Redesigning a minibinder against an Emiliania huxleyi U-box protein

The binder covers a surface of short helices and loops on a U-box domain-containing protein from Emiliania huxleyi, where exposed aromatic and aliphatic side chains lie among charged ones. The binder has 82 residues and meets this surface with helices 1 and 3.

Target sequence: MLEDEARRGADEASGSAPQGAPQPPEPAAESEVPPELLCPLSFDVMTDPVICASGQTYERSAIEKWFAMGKRTDPMSGSVLESTFLVPNVALRSMCRRYEQKDS

Starting binder: DEEDEEEELAALAIAFAIEAGRKLARRMRARGDEELAREVERALRSFLREVEDADPDDIIDAIERFLRRLNRIFLRFRRRSD

The predicted pose of the binder on its target:
């Protein structure tokens, strides 16, 4: 095992121990993400936040999956959407950029 | 042919919903919010039982109810962060 620390077993061994891939067992990173930056559908940090017709913001890929299931409702409210048109949320994207590197 | 695609779409939607529940619980635990995380996990277990016994027509509705339930718990999680 090459990593500097042993991340074997279920011991909360210290630190991160990537298993070949940059696998982030970083609780601090997840606890530091403001919940406002999490998609209300996927609960991942958004990388392409979009505003739907209801005014709610979701990760583009998550809300597109919702529509692909045949739903035309706002997932948070259940209200029927007038359209599936999506607008980028530029301000939120800027905030989310601080946290994107943690998945690399 | 179309029936296969509909079944694959339902399976993908179930997998998406399961992942959403697991991610949310993980996020809540990372912030020390064990009570909300357990609430999410209970919802996930109930959802899994629903879809194992559900007809295909009922699966999409079960997914919607589950995701909306997760969202309500998530809103409580966001408010606690203030």
């Amino acid at each position: 095992m090459l990593e500097d620390e042993a991340r074997r077993g279920a011991d909360e061994a210290s630190g991160s121990a990537p298993q070949g891939a940059p696998q982030p067992p970083e609780p601090a990173a997840e606890s530091e993400v403001p919940p406002e930056l999490l998609c209300p559908l996927s609960f991942d940090v958004m990388t392409d936040p979009v505003i739907c017709a209801s005014g709610q913001t979701y990760e583009r890929s998550a809300i597109e999956k919702w529509f692909a299931m045949g739903k035309r409702t706002d997932p948070m409210s259940g209200s029927v959407l007038e359209s599936t048109f999506l607008v980028p949320n530029v301000a939120l994207r800027s905030m989310c950029r601080r946290y994107e590197q943690k998945d690399s | 042919d179309e029936e296969d695609e509909e079944e694959e779409l339902a399976a993908l939607a179930i997998a998406f919903a399961i992942e959403a529940g697991r991610k949310l619980a993980r996020r809540m635990r990372a912030r020390g919010d064990e009570e909300l995380a357990r609430e999410v996990e209970r919802a996930l277990r109930s959802f899994l039982r629903e879809v194992e016994d559900a007809d295909p027509d009922d699966i999409i509705d079960a997914i919607e109810r589950f995701l909306r339930r997760l969202n309500r718990i998530f809103l409580r999680f966001r408010r606690r962060s203030d």

Every structure and outcome here is a computational prediction, untested by experiment. Each round alters the incumbent, the best design so far, and is judged against it. Replaced residues always belong to the binder, and the residues they contact belong to the target.

Round 1 puts histidine in place of Phe74, in helix 3, and is expected to reduce affinity. Phenylalanine lies against the target's Leu38, Pro40 and Phe43, while histidine trades Pro40 for Pro35. Its smaller, more polar ring probably suits this hydrophobic patch less well, and Phe74 stays.

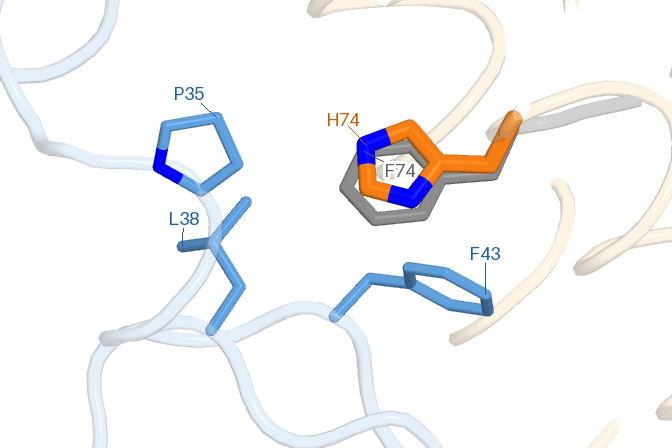
Histidine (orange) in place of Phe74 (gray, overlaid from the earlier binder), with the target's Pro35, Leu38 and Phe43 in blue. Each close-up shows one of several predicted models, with close polar atoms joined by dashes; some don't hold up in repeat predictions, and the text doesn't count them.

In round 2, glutamate in place of Leu70, also in helix 3, is expected to reduce affinity. Leucine rests on the target's Phe43, whereas the variant cannot be placed reliably on the target. The likely cost is burying a charge beside an aromatic ring, so leucine remains.

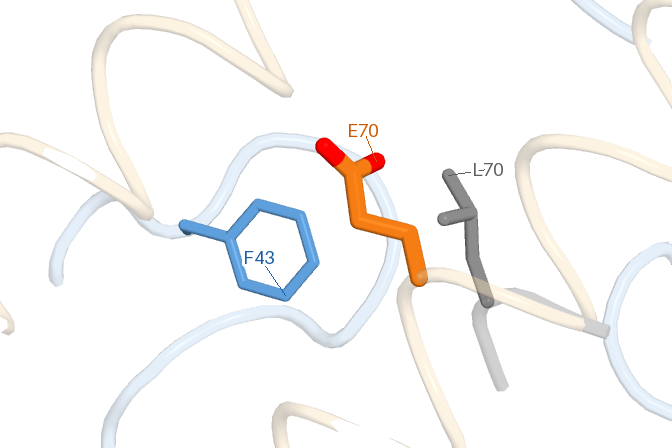
Glutamate in place of Leu70, with the target's Phe43.

Round 3 combines tryptophan in place of Arg27, tryptophan in place of Glu64 and lysine in place of Arg78, leaving expected affinity about unchanged. In helix 1, Trp27 adds contact with the target's Glu30, Val33 and Val45 but forfeits a salt bridge to Asp44. In helix 3, Trp64 exchanges a salt bridge to Lys71 for a hydrogen bond to the Pro75 backbone, and Lys78 loses touch with Glu36. Gains and losses may cancel, and the incumbent stands.

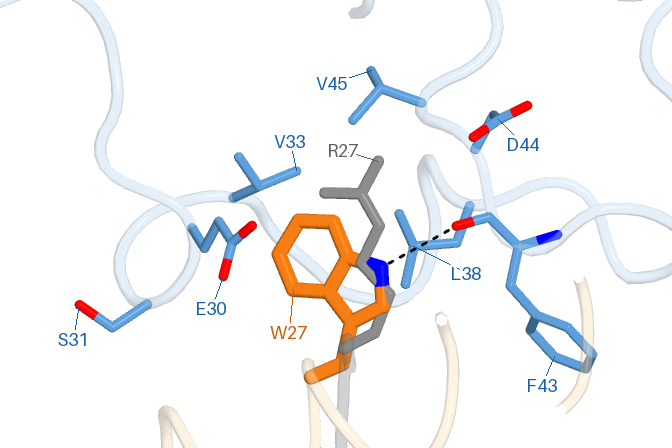
Tryptophan in place of Arg27, with target residues including Glu30, Val33, Leu38 and Val45.

With isoleucine in place of Asn71, in helix 3, round 4 is expected to enhance affinity greatly. Asparagine touches the target's Met76 and hydrogen-bonds to the Pro40 backbone. Isoleucine gives up that bond but nestles against both Pro75 and Met76, while the binder's Leu67 now reaches Leu41. Nonpolar packing seems worth more here than the hydrogen bond, and this design becomes the incumbent.

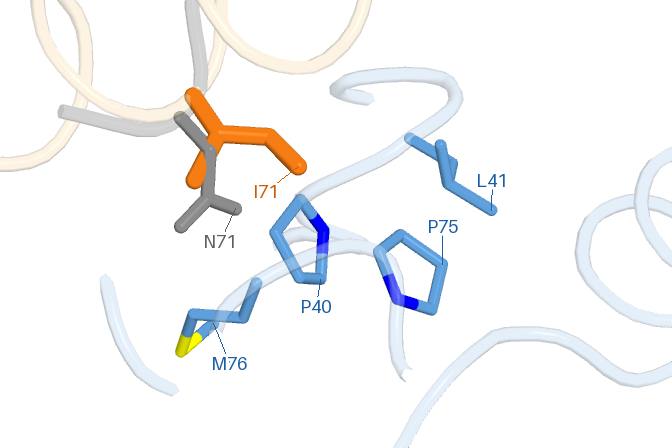
Isoleucine in place of Asn71, with the target's Pro40, Leu41, Pro75 and Met76.

Round 5 brings isoleucine in place of Glu64, leucine in place of Arg68 and valine in place of Arg78, all in helix 3, and is expected to reduce affinity. The target's Lys71 loses its salt bridges to the binder's Glu64 and Asp61. Leu68 keeps Trp66 but lacks arginine's hydrogen bond to the Pro75 backbone, and Val78 falls short of Pro35. Any of these losses could matter, and the set is dropped.

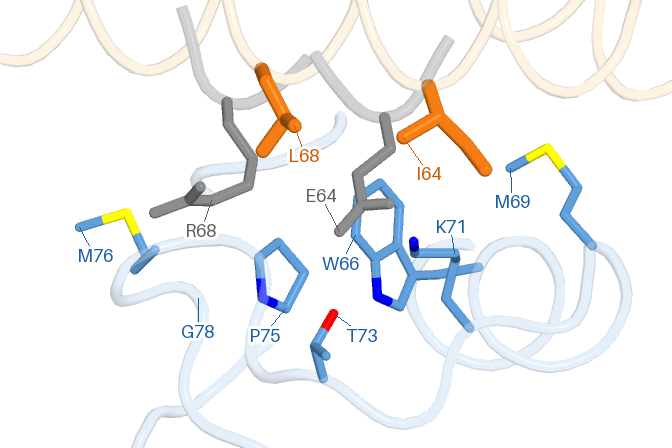
Isoleucine in place of Glu64 and leucine in place of Arg68, with target residues including Trp66, Met69, Lys71 and Pro75.

Tyrosine in place of Arg27, tryptophan in place of Phe74 and glutamine in place of Leu75 make up round 6, which is expected to enhance affinity. Tyr27 relinquishes the target's Asp44 and the Phe43 backbone, but keeps Leu38, meets Glu30 and hydrogen-bonds to the Val33 backbone. Gln75 reaches Met76, which leucine no longer held. Trp74 touches Pro35, Leu38 and Phe43, just as histidine did, so a larger nonpolar ring may be what distinguishes them. No replacement can take sole credit, and all three enter the incumbent.

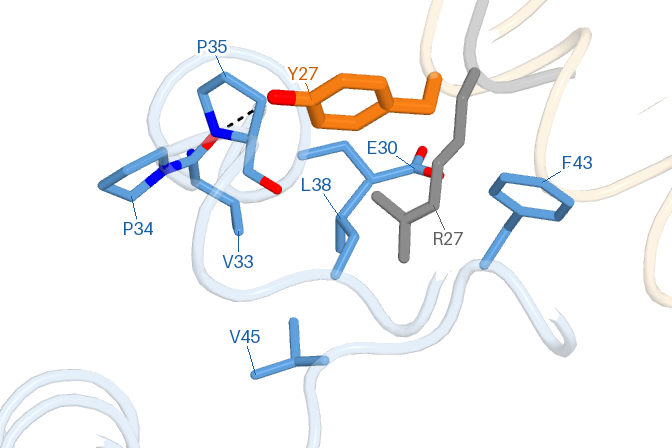
Tyrosine in place of Arg27, with target residues including Glu30, Val33 and Leu38.

A sharp reduction in affinity is expected from round 7, which has proline in place of Ile71. Proline retains the target's Met76 but loses Pro75. Lacking a backbone amide hydrogen, it may also distort helix 3. Isoleucine stays.

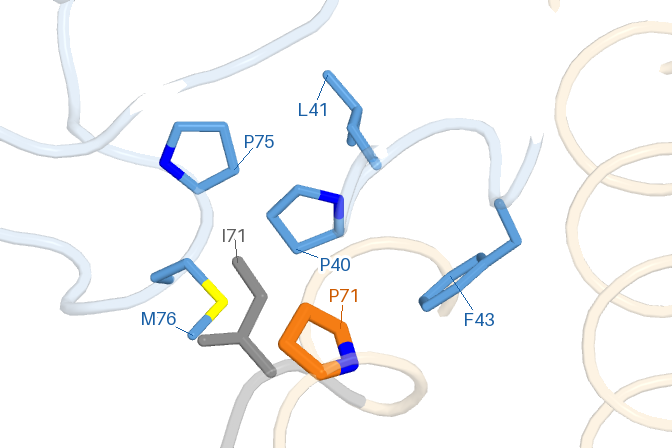
Proline in place of Ile71, with target residues including Pro75 and Met76.

Round 8 places glutamate in place of Phe16, threonine in place of Glu64 and glutamate in place of Ile71, and is expected to reduce affinity greatly. Phe16, in helix 1, spans the target's Leu41, Ser42, Ala62 and Lys65, while glutamate keeps only Lys65, forming a salt bridge. Thr64 merely grazes Trp66 and Lys71, and Glu71 loses Pro75. The new charge pair apparently cannot repay so much lost packing, and the variant is discarded.

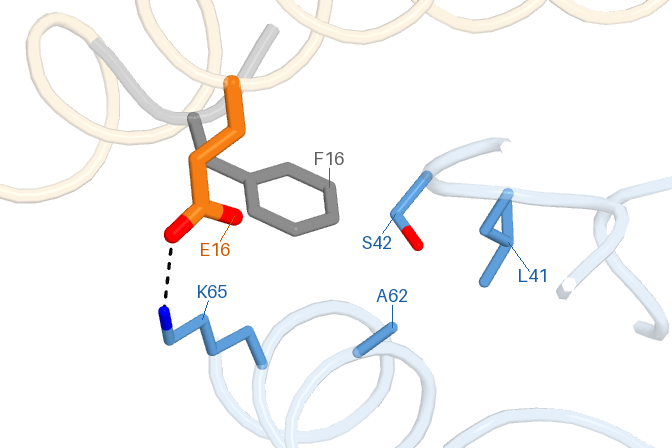
Glutamate in place of Phe16, with the target's Leu41, Ser42, Ala62 and Lys65.

Round 9, with methionine in place of Ala13, valine in place of Ala62 and leucine in place of Arg68, is expected to enhance affinity. From helix 1, the longer Met13 keeps the target's Met69 and adds Lys65. Leu68 exchanges a hydrogen bond to the Pro75 backbone for nonpolar contact with Trp66 and Pro75. The binder's position 62, in helix 3, stays clear of the target. Broader hydrophobic coverage plausibly helps, and all three are carried forward. Leu68 also appeared in round 5, a reminder that a group's outcome is no verdict on each member.

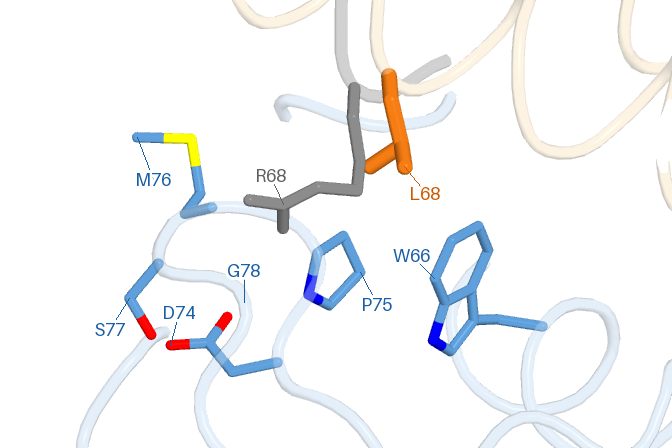
Leucine in place of Arg68, with target residues including Trp66, Pro75 and Met76.

For round 10, arginine in place of Glu3, serine in place of Ala30 and leucine in place of Ile60 are expected to reduce affinity severely. In helix 1, Glu3 lies off the interface and Ala30 touches the target's Ser31, while Ile60 in helix 3 meets Met69. The variant has no dependable bound arrangement to reveal a cause, and it is set aside.

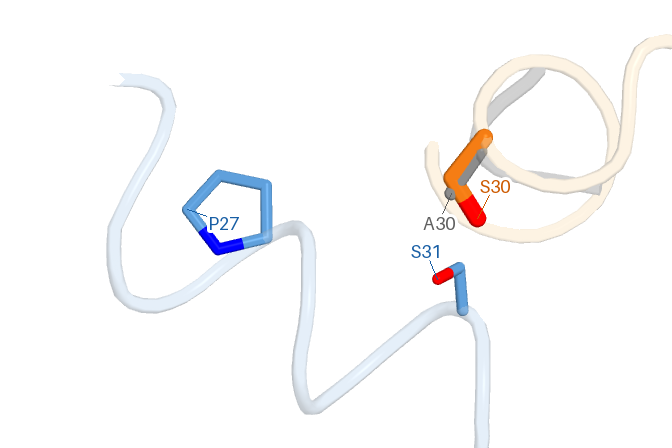
Serine in place of Ala30, overlaid on the earlier pose, with the target's Pro27 and Ser31.

Round 11 pairs leucine in place of Met28 and leucine in place of Pro56 with serine in place of Ala30, and is expected to reduce affinity steeply. Neither Met28 in helix 1 nor Pro56 in helix 3 holds the target, and the variant's placement is again uncertain. Suspicion falls on the shared serine, and the incumbent stands.

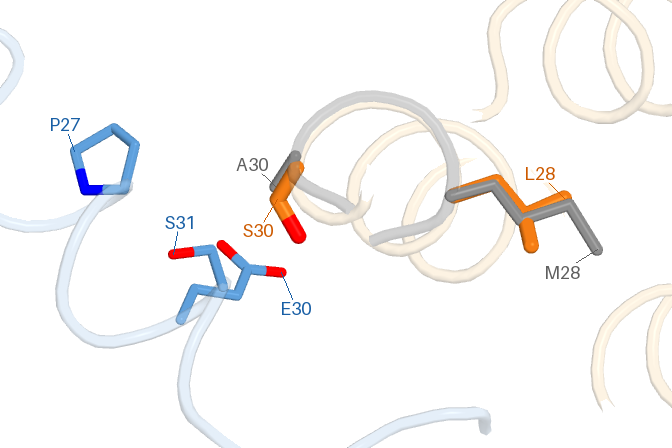
Serine in place of Ala30 and leucine in place of Met28, overlaid on the earlier pose, with the target's Pro27, Glu30 and Ser31.

In round 12, valine in place of Ala20, asparagine in place of Arg26 and glutamine in place of Glu64 are expected to reduce affinity greatly. Ala20, in helix 1, sits against the target's Ser42, while nearby Arg26 pairs with Glu30 and Glu64 with Lys71. Crowding by valine or the removal of those charges could be responsible, but no trustworthy complex emerges to settle it. None is kept.

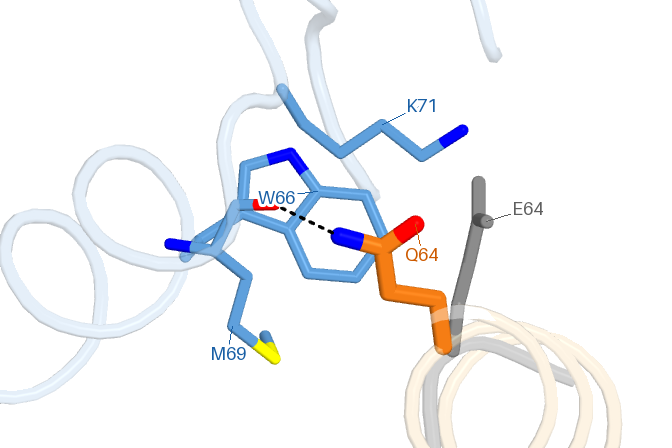
Glutamine in place of Glu64, with the target's Trp66, Met69 and Lys71.

Round 13 has serine in place of Ala30 alone and is expected to reduce affinity drastically. With no credible docking, this replacement could by itself account for rounds 10 and 11. Alanine's modest contact with the target's Ser31 hardly explains so large an effect, though serine's weaker preference for helices might contribute. Alanine stays.

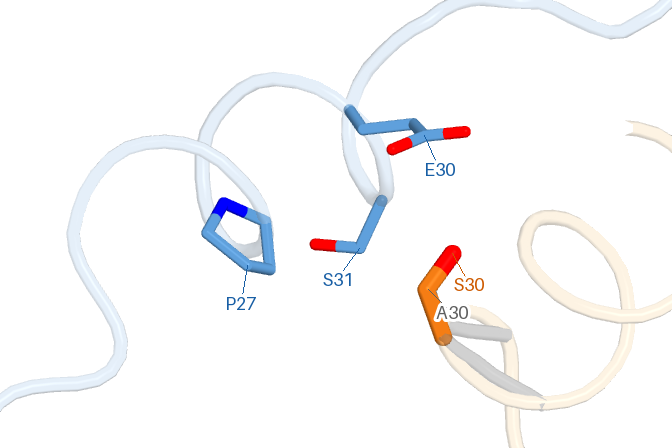
Serine in place of Ala30, overlaid on the earlier pose, with the target's Pro27, Glu30 and Ser31.

Serine in place of Ala20, valine in place of Ile63 and glutamine in place of Ile71, in round 14, are expected to reduce affinity greatly. Ser20 adds a hydrogen bond to the target's Leu41 backbone, and Val63 preserves helix 3's contact with Met69. Gln71 bonds to the Pro40 backbone and misses Pro75, much like the original asparagine. The new bonds may not repay the cost of stripping water from polar groups, and the set is rejected.

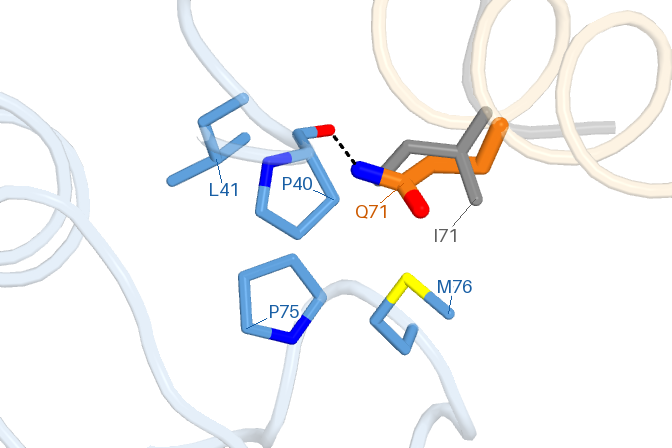
Glutamine in place of Ile71, with the target's Pro40, Leu41, Pro75 and Met76.

Round 15 introduces leucine in place of Met13, lysine in place of Leu67 and alanine in place of Ile71, and a large reduction in affinity is expected. The original side chains cover the target's Lys65, Met69, Trp66, Pro75 and Met76, and the variant finds no convincing position. Putting a charge beside Trp66 and shrinking residue 71 are both plausible causes. The incumbent remains.

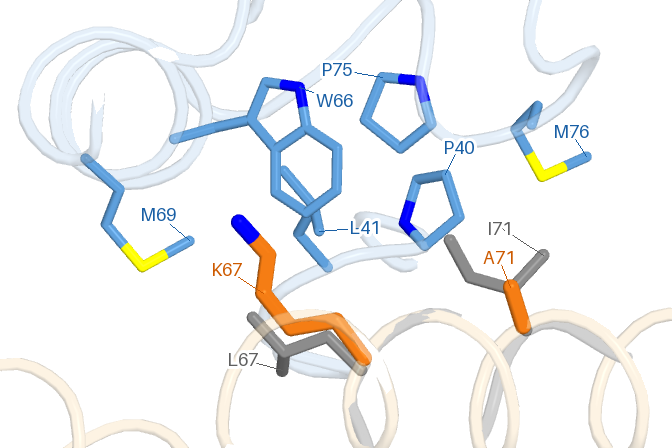
Alanine in place of Ile71 and lysine in place of Leu67, overlaid on the earlier pose, with target residues including Trp66, Pro75 and Met76.

Valine in place of Ile71 leaves expected affinity essentially unchanged in round 16. Like isoleucine, it touches the target's Pro75 and Met76, suggesting that either branched hydrophobic side chain suffices. With no clear gain, isoleucine stays.

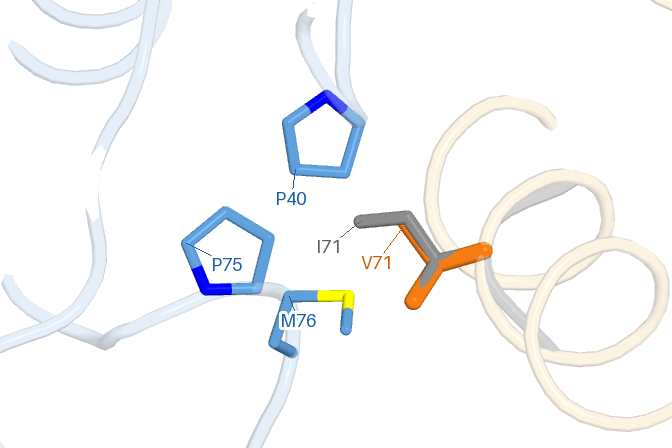
Valine in place of Ile71, with the earlier binder overlaid and the target's Pro40, Pro75 and Met76.

Round 17 alters helix 3 with proline in place of Ile60, alanine in place of Gln75 and methionine in place of Arg78, and is expected to reduce affinity. Pro60 only brushes the target's Met69 and Lys71, Ala75 loses Met76 and the hydrogen bond to its backbone, and Met78 keeps Pro35 without arginine's salt bridge to Glu36. These losses probably add up, and none of the replacements is retained.

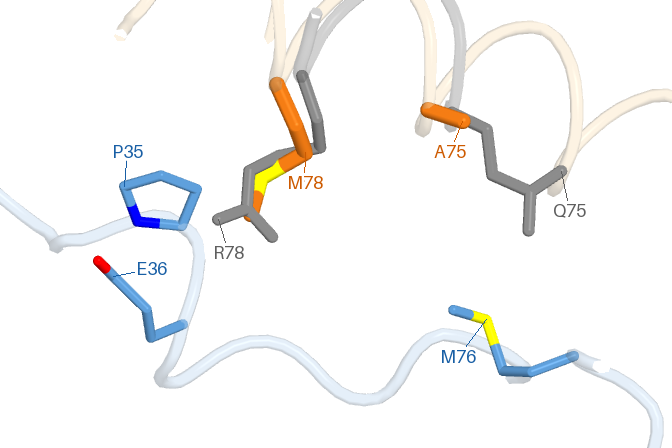
Methionine in place of Arg78 and alanine in place of Gln75, with the target's Pro35, Glu36 and Met76.

In round 18, methionine in place of Phe16, glutamine in place of Arg31 and serine in place of Asp61 are expected to reduce affinity sharply. The binder shifts, and all three positions disengage. Gone are Phe16's broad contact, the hydrogen bond from Arg31 in helix 1 to the target's Val33 backbone, and Asp61's salt bridge to Lys71. The ring may be an anchor, though its role is not isolated. The incumbent stands.

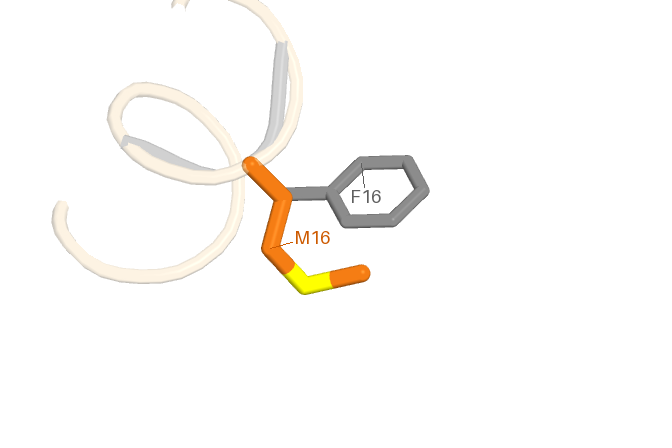
Methionine in place of Phe16, with the earlier binder overlaid and no target residue near enough to draw.

Round 19 uses proline in place of Leu24, methionine in place of Arg31 and methionine in place of Leu68, and is expected to reduce affinity. Pro24 still meets the target's Phe43, and Met68 still meets Trp66 and Pro75. Met31 keeps Ser31 but loses the bond to Val33. That loss, or strain from proline within helix 1, may explain the result, and the variant is dropped.

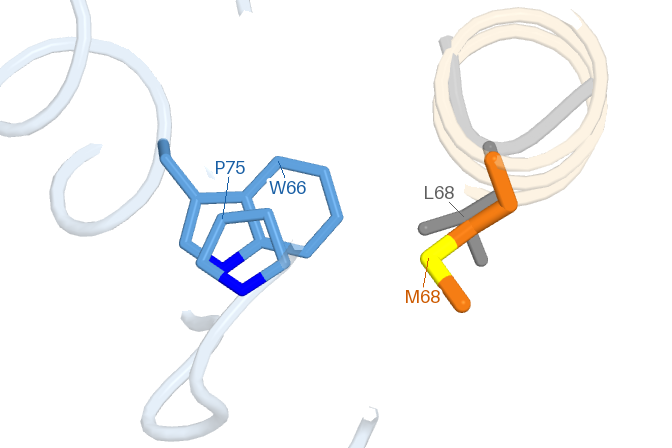
Methionine in place of Leu68, with the target's Trp66 and Pro75.

The best design is therefore the incumbent from round 9, carrying Met13, Tyr27, Val62, Leu68, Ile71, Trp74 and Gln75. Its interface is modelled with confidence, and its expected affinity is far above that of the start.

Final binder: DEEDEEEELAALMIAFAIEAGRKLARYMRARGDEELAREVERALRSFLREVEDADPDDIIDVIERFLLRLIRIWQRFRRRSD

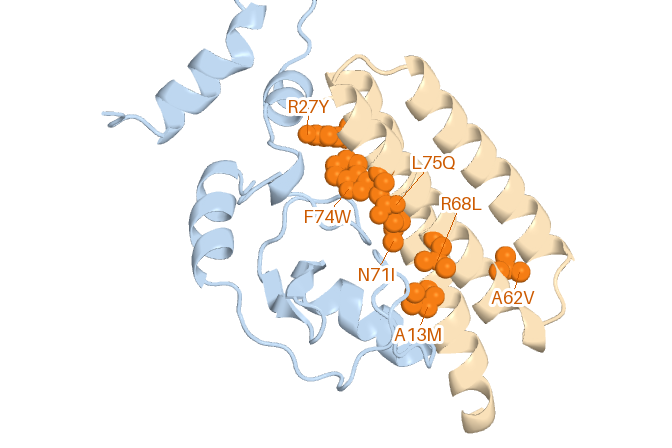
The final complex, with the target pale blue, the binder pale orange and side chains that differ from the start as orange spheres.

Against this target, the predictions favor a hydrophobic center with polar contacts around it. The clearest preference is for isoleucine or valine at binder position 71, against the target's Pro75 and Met76. Single replacements also support leucine at 70 over Phe43, a large nonpolar ring at 74 beside Leu38 and Phe43, and alanine at 30. Grouped replacements give weaker support to the binder's Phe16 near Leu41, Tyr27 near Leu38, and Met13, Leu67 and Leu68 around Met69 and Trp66. They also favor keeping the binder's Asp61 and Glu64 opposite Lys71, Arg26 opposite Glu30 and Arg78 opposite Glu36, along with backbone hydrogen bonds from Arg31 and Gln75. The predictions argue against serine at 30, proline within the contacting helices, and polar or charged side chains in the hydrophobic center, even when these offer a new hydrogen bond or salt bridge.